The target was a Myb/SANT-like DNA-binding domain-containing protein from Ostreidae, possibly a single domain of it.

Target sequence: MDAKKQRKANFSDVEVEVLVDAVGTSYKVLYGKFSPCLTNNMKTITWESVTEKVNAVSLQCTRGVVEVKKKWQDMQYAVKKKEAQRKKNLTQTGGGPSQLPMLKPWEEKVC

Starting sequence of the 79-residue minibinder: SPDGELVKKLDMEFVDPKNGVRIKETIELRRLKDGSISVTVTMVVSAERGAKRADVLRQLRTVIRLTSIAVPNLVRRLQ

Predicted starting complex, target first:
């Protein structure tokens, strides 16, 4: 797999922290599957609001909405992968003393 | 208004359901008549009964740290 040559600056820890909090606060609007009144327009406006909050702490560049959504999706995948590996380790070792890697504070909020 | 024209408002909310601590923050930037920027930061801290003092303090420190990064950044963009 060949990565693209052009990349924007990686998200800082501060940008990540703000992103997680903003998505968490708006989670029901963004991912509320039992809310029949949600529309694509409401979700779009909400992602723009999330992006504005991230950009408040972005020092060098302005993040686009698509970039912010992709970062969130990548973070969710990484956390889910990490949790799946923990579950496999517990099952395979027969529940011995815990040596599970700790999630970072923001990773716990992503779960 | 006597305090200048509002040119930017950002509302943020920091909720940690495990700790029972919520902080709602509003950052308002106003351009004064002399051209300078006035910044007002309002924080409302809400703690459920039984919330631990250490958790309130930790959340407040986090919000203050994030605000200290955001405010200069927002001011710079208006200049």
């Amino acid at each position: 797999m060949d990565a693209k040559k052009q990349r924007k600056a990686n998200f800082s820890d501060v940008e990540v922290e703000v992103l997680v909090d903003a998505v968490g606060t708006s989670y029901k609007v963004l991912y509320g599957k039992f809310s029949p009144c949600l529309t694509n327009n409401m979700k779009t406006i909400t992602w723009e609001s999330v992006t504005e909050k991230v950009n408040a702490v972005s020092l060098q560049c302005t993040r686009g909405v698509v970039e912010v959504k992709k970062k969130w999706q990548d973070m969710q995948y990484a956390v889910k992968k990490k949790e799946a590996q923990r579950k496999k380790n517990l099952t395979q070792t027969g529940g011995g003393p815990s040596q599970l890697p700790m999630l970072k504070p923001w990773e716990e909020k992503v779960c | 208004s006597p305090d200048g024209e509002l040119v930017k408002k950002l509302d943020m909310e920091f909720v940690d359901p495990k700790n029972g601590v919520r902080i709602k923050e509003t950052i308002e930037l106003r351009r004064l008549k002399d051209g300078s920027i006035s910044v007002t930061v309002t924080m409302v801290v809400s703690a459920e009964r039984g919330a631990k003092r250490a958790d309130v303090l930790r959340q407040l420190r986090t919000v203050i740290r994030l605000t200290s990064i955001a405010v200069p950044n927002l001011v710079r963009r208006l200049q």

All structures, and whether each edit helped or hindered binding, were predicted by computation and never measured.

The first mutant made three edits to the binder: L10Q in the first strand, and R65V and A70V in the helix. L10 had rested against target E52 and K53, R65 had formed a salt bridge with target E17, and A70 had sat against target A56. The mutant ranked far lower than the starting design. No reliable bound arrangement emerged. Lost charge pairing, a polar group at a packing position and added bulk beside target A56 could each have contributed.

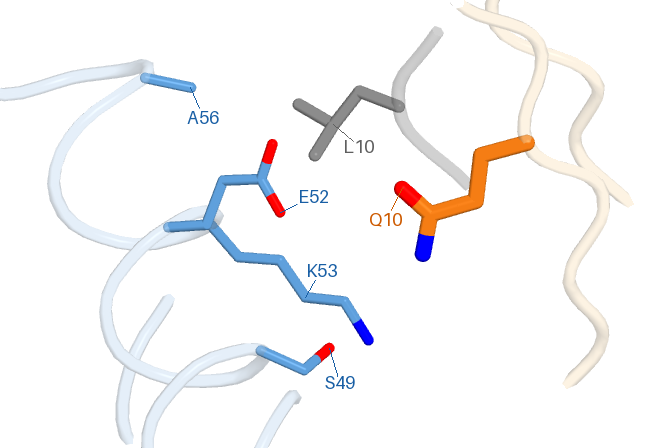
Binder edit L10Q beside target S49, E52, K53 and A56, with the old side chain in gray, the new one in orange and target residues in blue. Each close-up shows one of several predicted models, with close polar atoms joined by dashes; the text follows the consensus of the predictions, so the two can differ.

The second mutant combined K18L, I69R, L74I and R77E. In the starting design, loop residue K18 paired with target E108, while on the helix I69 lay against target V14 and V57, L74 met target A56, and R77 hydrogen-bonded to the backbone of target N55 and S58. The edits were predicted to destabilize the complex severely, and the binder could not be placed with confidence. Plausibly, arginine suited the target's valines poorly and glutamate could not donate the hydrogen bonds of R77, although neither edit was tested alone.

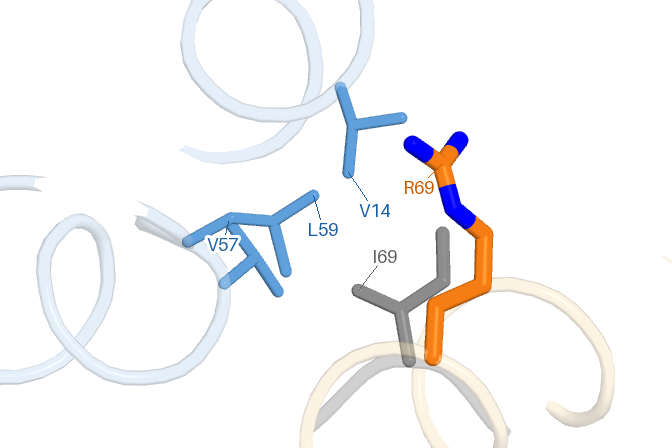
Binder edit I69R beside target V14, V57 and L59.

K9R replaced a first-strand lysine that only grazed target E52. The ranking was essentially unchanged, and the starting design remained the running best. Arginine kept the same charge and the same marginal contact. Elsewhere, binder N73 lost its hydrogen bond to the backbone of target N55, at no evident cost.

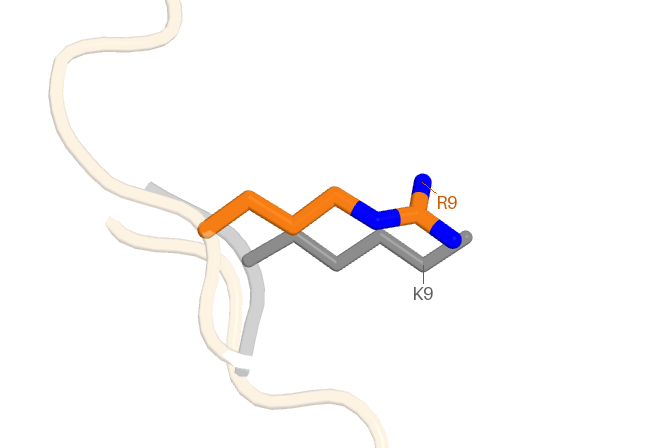
Binder edit K9R, with no target residue near enough to draw.

E13D shortened a first-strand residue that made a backbone hydrogen bond to target T25. The modelled interface deteriorated sharply, leaving no dependable binding mode. Aspartate retains the charge but generally favors strands less than glutamate does, so it may have disturbed a local geometry on which this particular design relied.

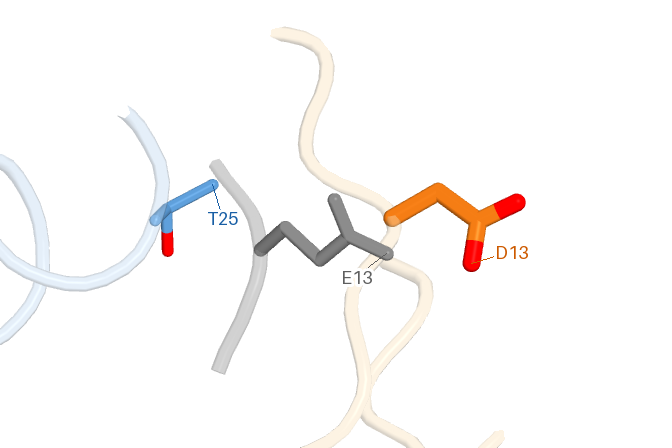
Binder edit E13D beside target T25.

The next mutant carried S1P at the N-terminus, K9R and V15E in the first strand, and S38A in the third. Apart from K9 brushing target E52, none of the old residues touched the target consistently. This mutant ranked higher and became the running best, carrying all four edits forward. The new residues made no additional contacts that would explain the gain. Since K9R alone had been neutral, the benefit probably involved at least one of the others.

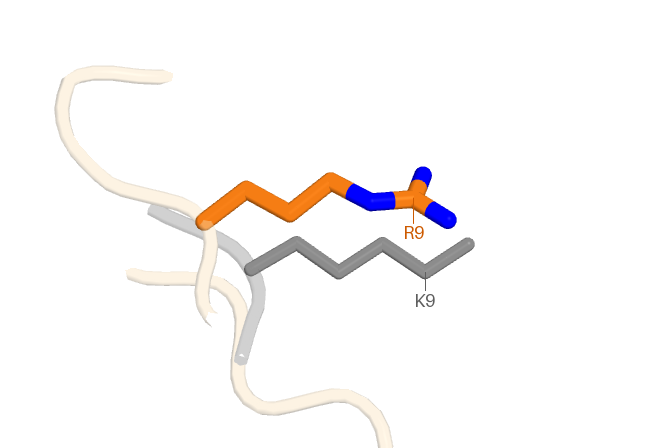
K9R, one of this mutant's binder edits, with no target residue in range.

A70W put the largest side chain in place of the helix alanine that faced target A56. A large destabilization of the complex was predicted, and no convincing docked structure was found. The helix probably approached the target too closely here to leave room for an indole ring.

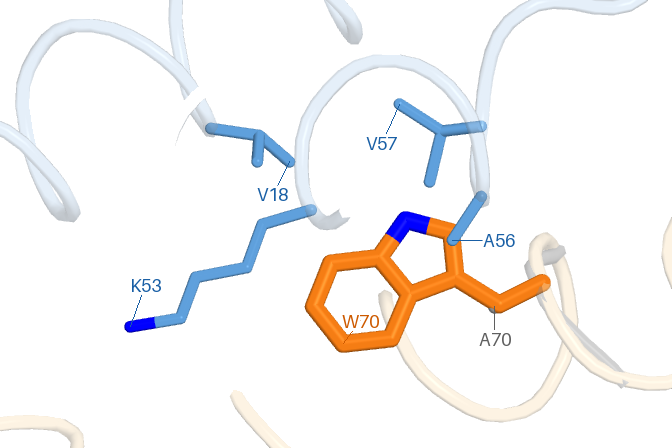
Binder edit A70W among target V18, K53, A56 and V57.

I64R altered a helix position with no lasting target contact. The edit was predicted to stabilize the complex and was kept in the running best. The arginine also stayed clear of the target, so direct contacts did not account for the result. A charged side chain may simply have suited this part of the helix better than a β-branched hydrophobic one.

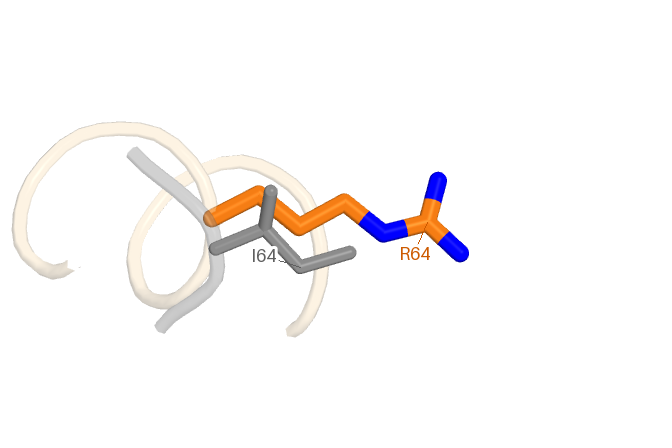
Binder edit I64R, with no target residue close enough to show.

D11V, L66Q and I69F were then made together. Strand residue D11 had skimmed target K53, while on the helix L66 had leaned on target E17 and V18, and I69 on target V14 and V57. The mutant ranked level with the running best and was not retained. Binder V11 and F69 kept their predecessors' contacts, Q66 stayed against target V18 and hydrogen-bonded to target D21, and binder R65 gained packing against target E17. The patch apparently accommodated an amide and an aromatic ring, though opposing effects may have cancelled.

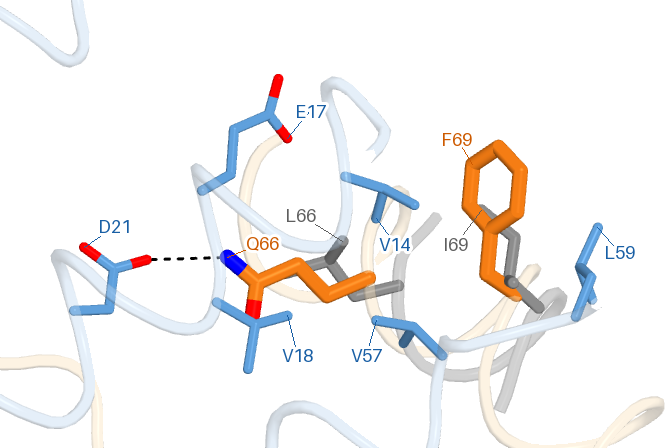
Binder edits L66Q and I69F with target V14, E17, V18, D21, V57 and L59.

Four helix edits followed: R65Q, L66I, A70I and L74V. R65 had paired with target E17, L66 had contacted target E17 and V18, and both A70 and L74 had met target A56. The modelled interface deteriorated greatly, with no trustworthy placement of the binder. Removing the salt bridge and crowding target A56 were plausible causes, as in the first mutant, but their shares could not be separated.

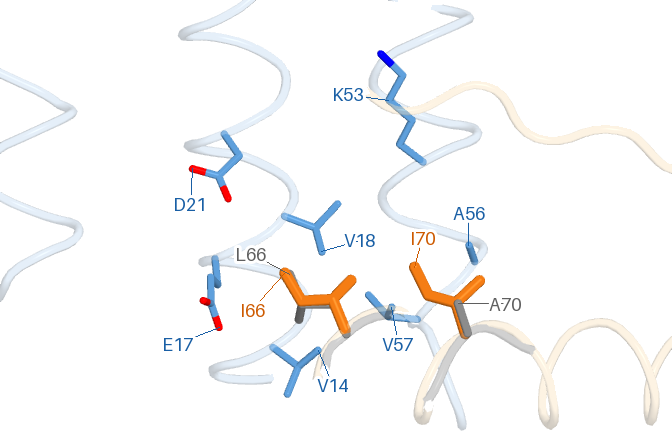
Binder edits L66I and A70I facing target V14, E17, V18, D21, K53, A56 and V57.

R65K exchanged the helix arginine paired with target E17 for another basic residue. It ranked far below the running best. The lysine made no salt bridge and only brushed target V14. Binder L66 shifted from target E17 to V14, and binder N73 lost both its hydrogen bond to target N55 and its packing against target L59. Positive charge alone thus seemed insufficient: the reach and hydrogen-bonding geometry of arginine probably helped seat the helix.

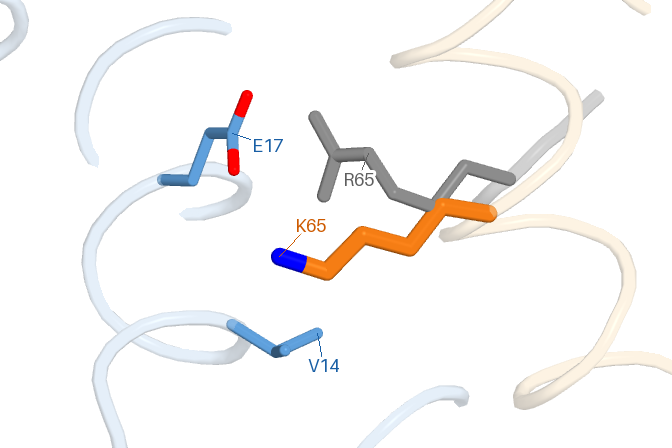
Binder edit R65K near target V14 and E17.

L10F enlarged the strand leucine lying against target E52 and K53. The mutant ranked lower and was set aside. Phenylalanine kept both contacts and also reached target A56, while binder N73 lost its bond to the backbone of target N55. The ring may have crowded the interface, since losing that bond had done no evident harm with K9R.

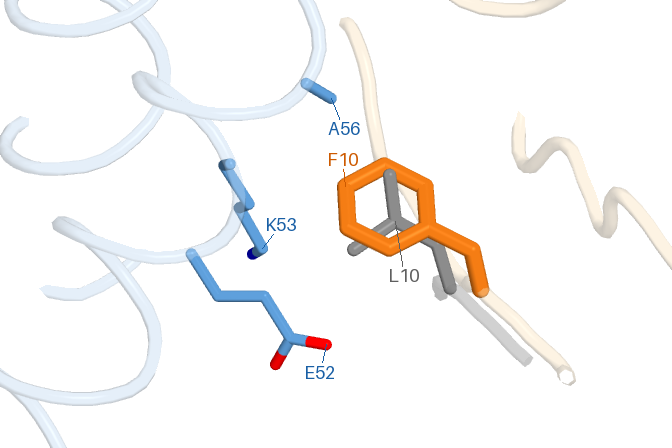
Binder edit L10F against target E52, K53 and A56.

Another mutant joined V39P and V44I in the third strand to T62R in the helix. Neither valine had engaged the target steadily, and binder T62 had made only glancing contact with target E17. The modelled interface improved, and all three edits entered the running best. Binder P39 and I44 still lacked steady contacts, whereas R62 lay against target E17 and formed salt bridges with target E17 and D21, despite the like charge of nearby target K109. Engaging this acidic pair was the likeliest source of the gain, although T62R was not tested alone.

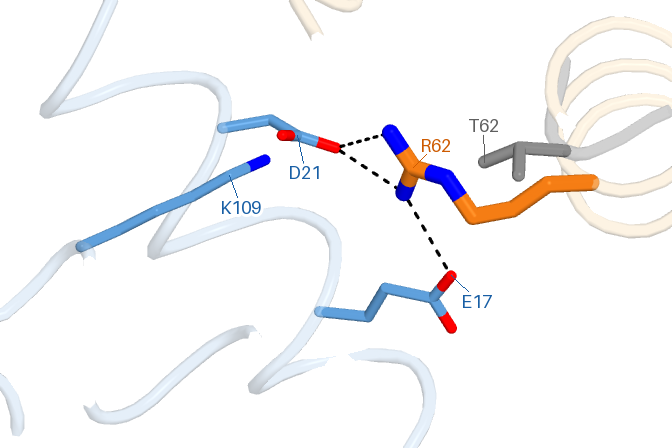
Binder edit T62R with target E17, D21 and K109.

R76L replaced an arginine near the end of the helix that scarcely reached target L59. The edit was predicted to destabilize the complex strongly, and no well-defined bound structure remained. So slight a contact did not explain the loss, though in the starting design this arginine had hydrogen-bonded to the backbone of target L59, which a leucine side chain cannot do.

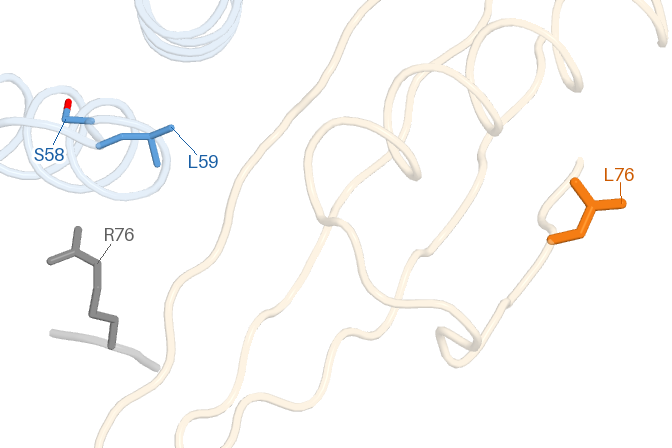
Binder edit R76L next to target S58 and L59.

E13D was tried again, now in a running best whose E13 rested against target T25 without the earlier backbone hydrogen bond. The ranking hardly moved, and the edit was not adopted. Aspartate preserved the contact with target T25. The contrast with the earlier result suggested that the accumulated edits had made the complex less dependent on this position.

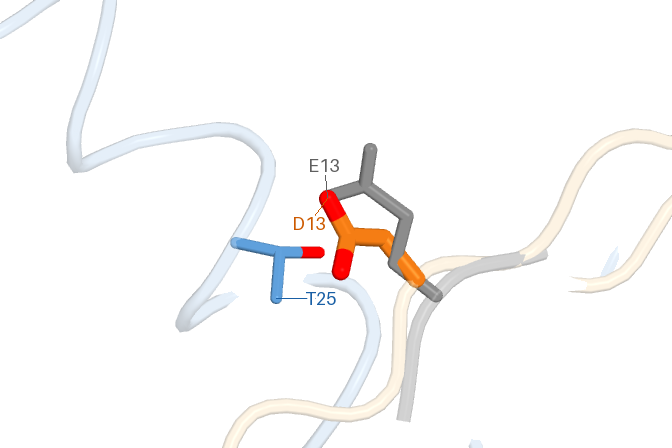
Binder edit E13D and neighboring target T25.

R65I, A70V, R76M and R77S were combined on the helix. R65 had bridged to target E17, A70 had abutted target A56, R76 had grazed target L59, and R77 had hydrogen-bonded to the backbone of target N55, S58 and C61. This mutant ranked much lower and yielded no credible binding mode. Stripping three arginines probably removed important polar contacts, and valine may again have been too bulky opposite target A56.

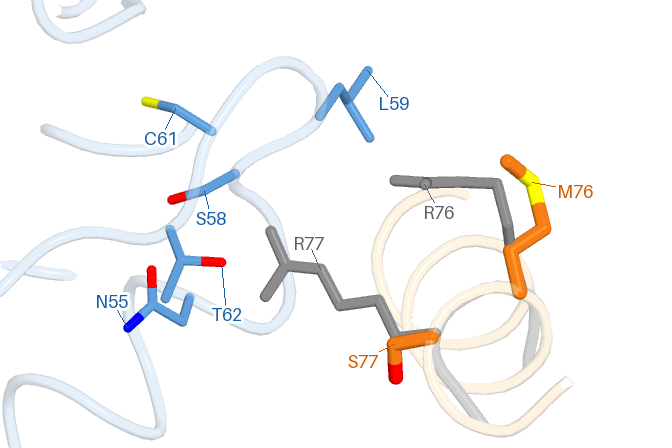
Binder edits R77S and R76M beside target residues N55, S58, L59, C61 and T62.

The next mutant paired the strand edit E13Q with the helix edits R62E, L74I and R77L. E13 had touched target T25, R62 had bridged to target E17 and D21, L74 had met target A56, and R77 had bonded to the target backbone at N55, S58 and C61. The modelled interface deteriorated severely. The binder settled differently, with Q13 making a backbone hydrogen bond to target N41, E62 against target L38, I74 brushing target I45 and S49, and L77 against target A22, S49 and V50. Charge reversal beside the acidic pair, together with the lost bonds of R77, may have disfavored the original site.

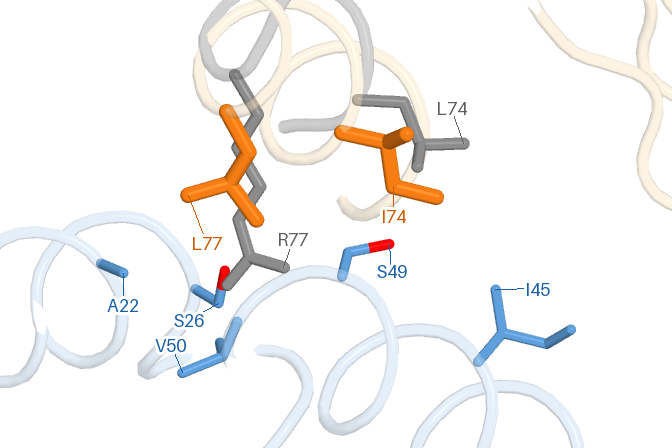
Binder edits R77L and L74I with target A22, S26, I45, S49 and V50.

F14W enlarged a first-strand aromatic residue that leaned on target D21. The mutant ranked lower than the running best. Tryptophan kept that contact and added target V18, so the contacts alone offered no explanation. As with L10F, a bulkier side chain touched more of the target but may have fitted less comfortably.

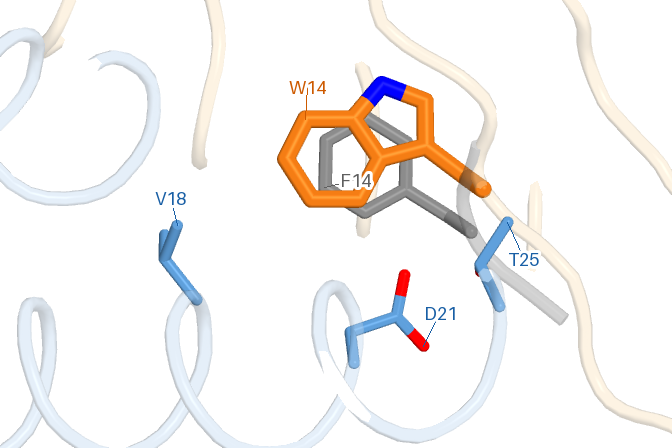
Binder edit F14W near target V18, D21 and T25.

A70P introduced proline where the helix met target A56. The predicted result was a heavily destabilized complex, in which the binder's position was uncertain. Proline lacks the amide hydrogen needed for helical hydrogen bonding and probably distorted the helix within its binding face.

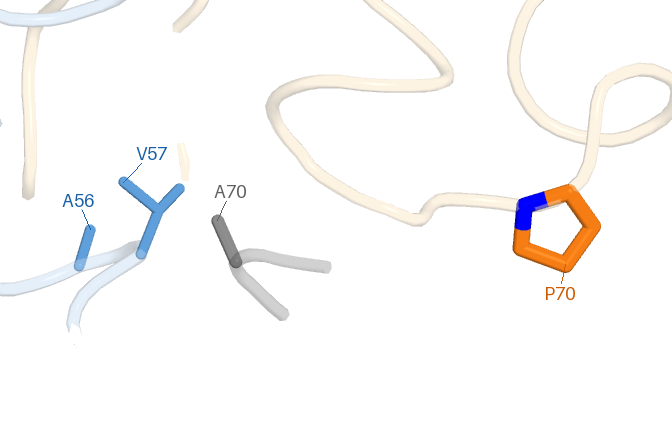
Binder edit A70P opposite target A56 and V57.

K18E reversed the charge of a loop lysine that had paired with target E108 at the start but no longer made a persistent contact. The modelled interface neither improved nor deteriorated appreciably, and the running best stood. Glutamate made no steady contact either, suggesting that the early salt bridge was dispensable by this stage.

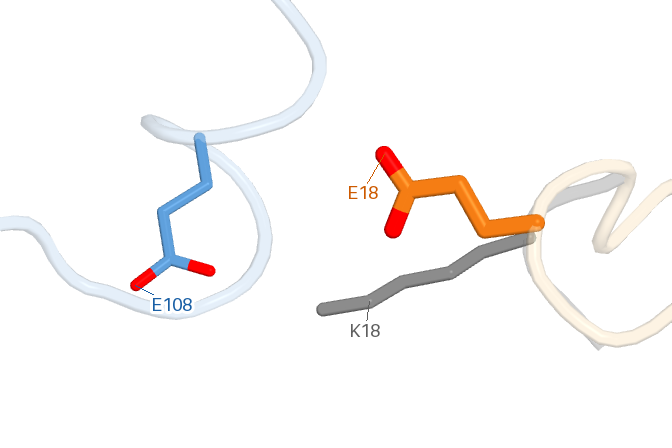
Binder edit K18E with target E108.

The best design overall carried S1P, K9R, V15E, S38A, V39P, V44I, T62R and I64R. It ranked far higher than the starting design, and its interface was predicted with confidence.

Final sequence: PPDGELVKRLDMEFEDPKNGVRIKETIELRRLKDGSIAPTVTMIVSAERGAKRADVLRQLRRVRRLTSIAVPNLVRRLQ

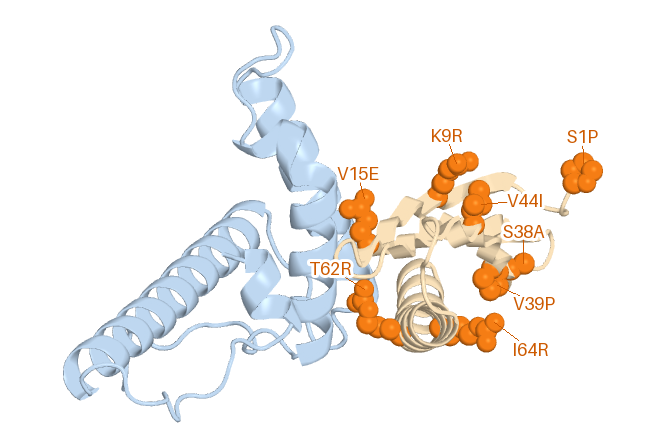
The whole final complex, with the target in pale blue, the binder in pale orange and side chains that differ from the start as orange spheres.

Taken together, the predictions favored a binder helix matched to three neighboring features of the target. Target E17 and D21 were best met by arginines at binder positions 62 and 65, and lysine was no substitute at 65. The nonpolar surface of target V14, V18, A56 and V57 took binder L66, I69, A70 and L74, with glutamine at 66 and phenylalanine at 69 tolerated in one combination, while every mutant that replaced the small A70 ranked far lower. The target backbone at N55, A56, S58 and C61 took hydrogen bonds from binder N73 and R77, and arginine was strongly preferred to leucine at binder position 76.

The binder's first strand completed the interface, with K8 pairing with target E52, L10 and M12 against target K53, F14 against target D21, and E13 and E15 against target T25. The predictions argued against enlarging binder L10 or F14, placing bulk or proline at position 70, or trading the interface arginines for nonpolar or acidic residues, although much of that last evidence came from combined edits. They also favored some changes outside the contact surface, most clearly I64R, provided the residues facing the target stayed in place.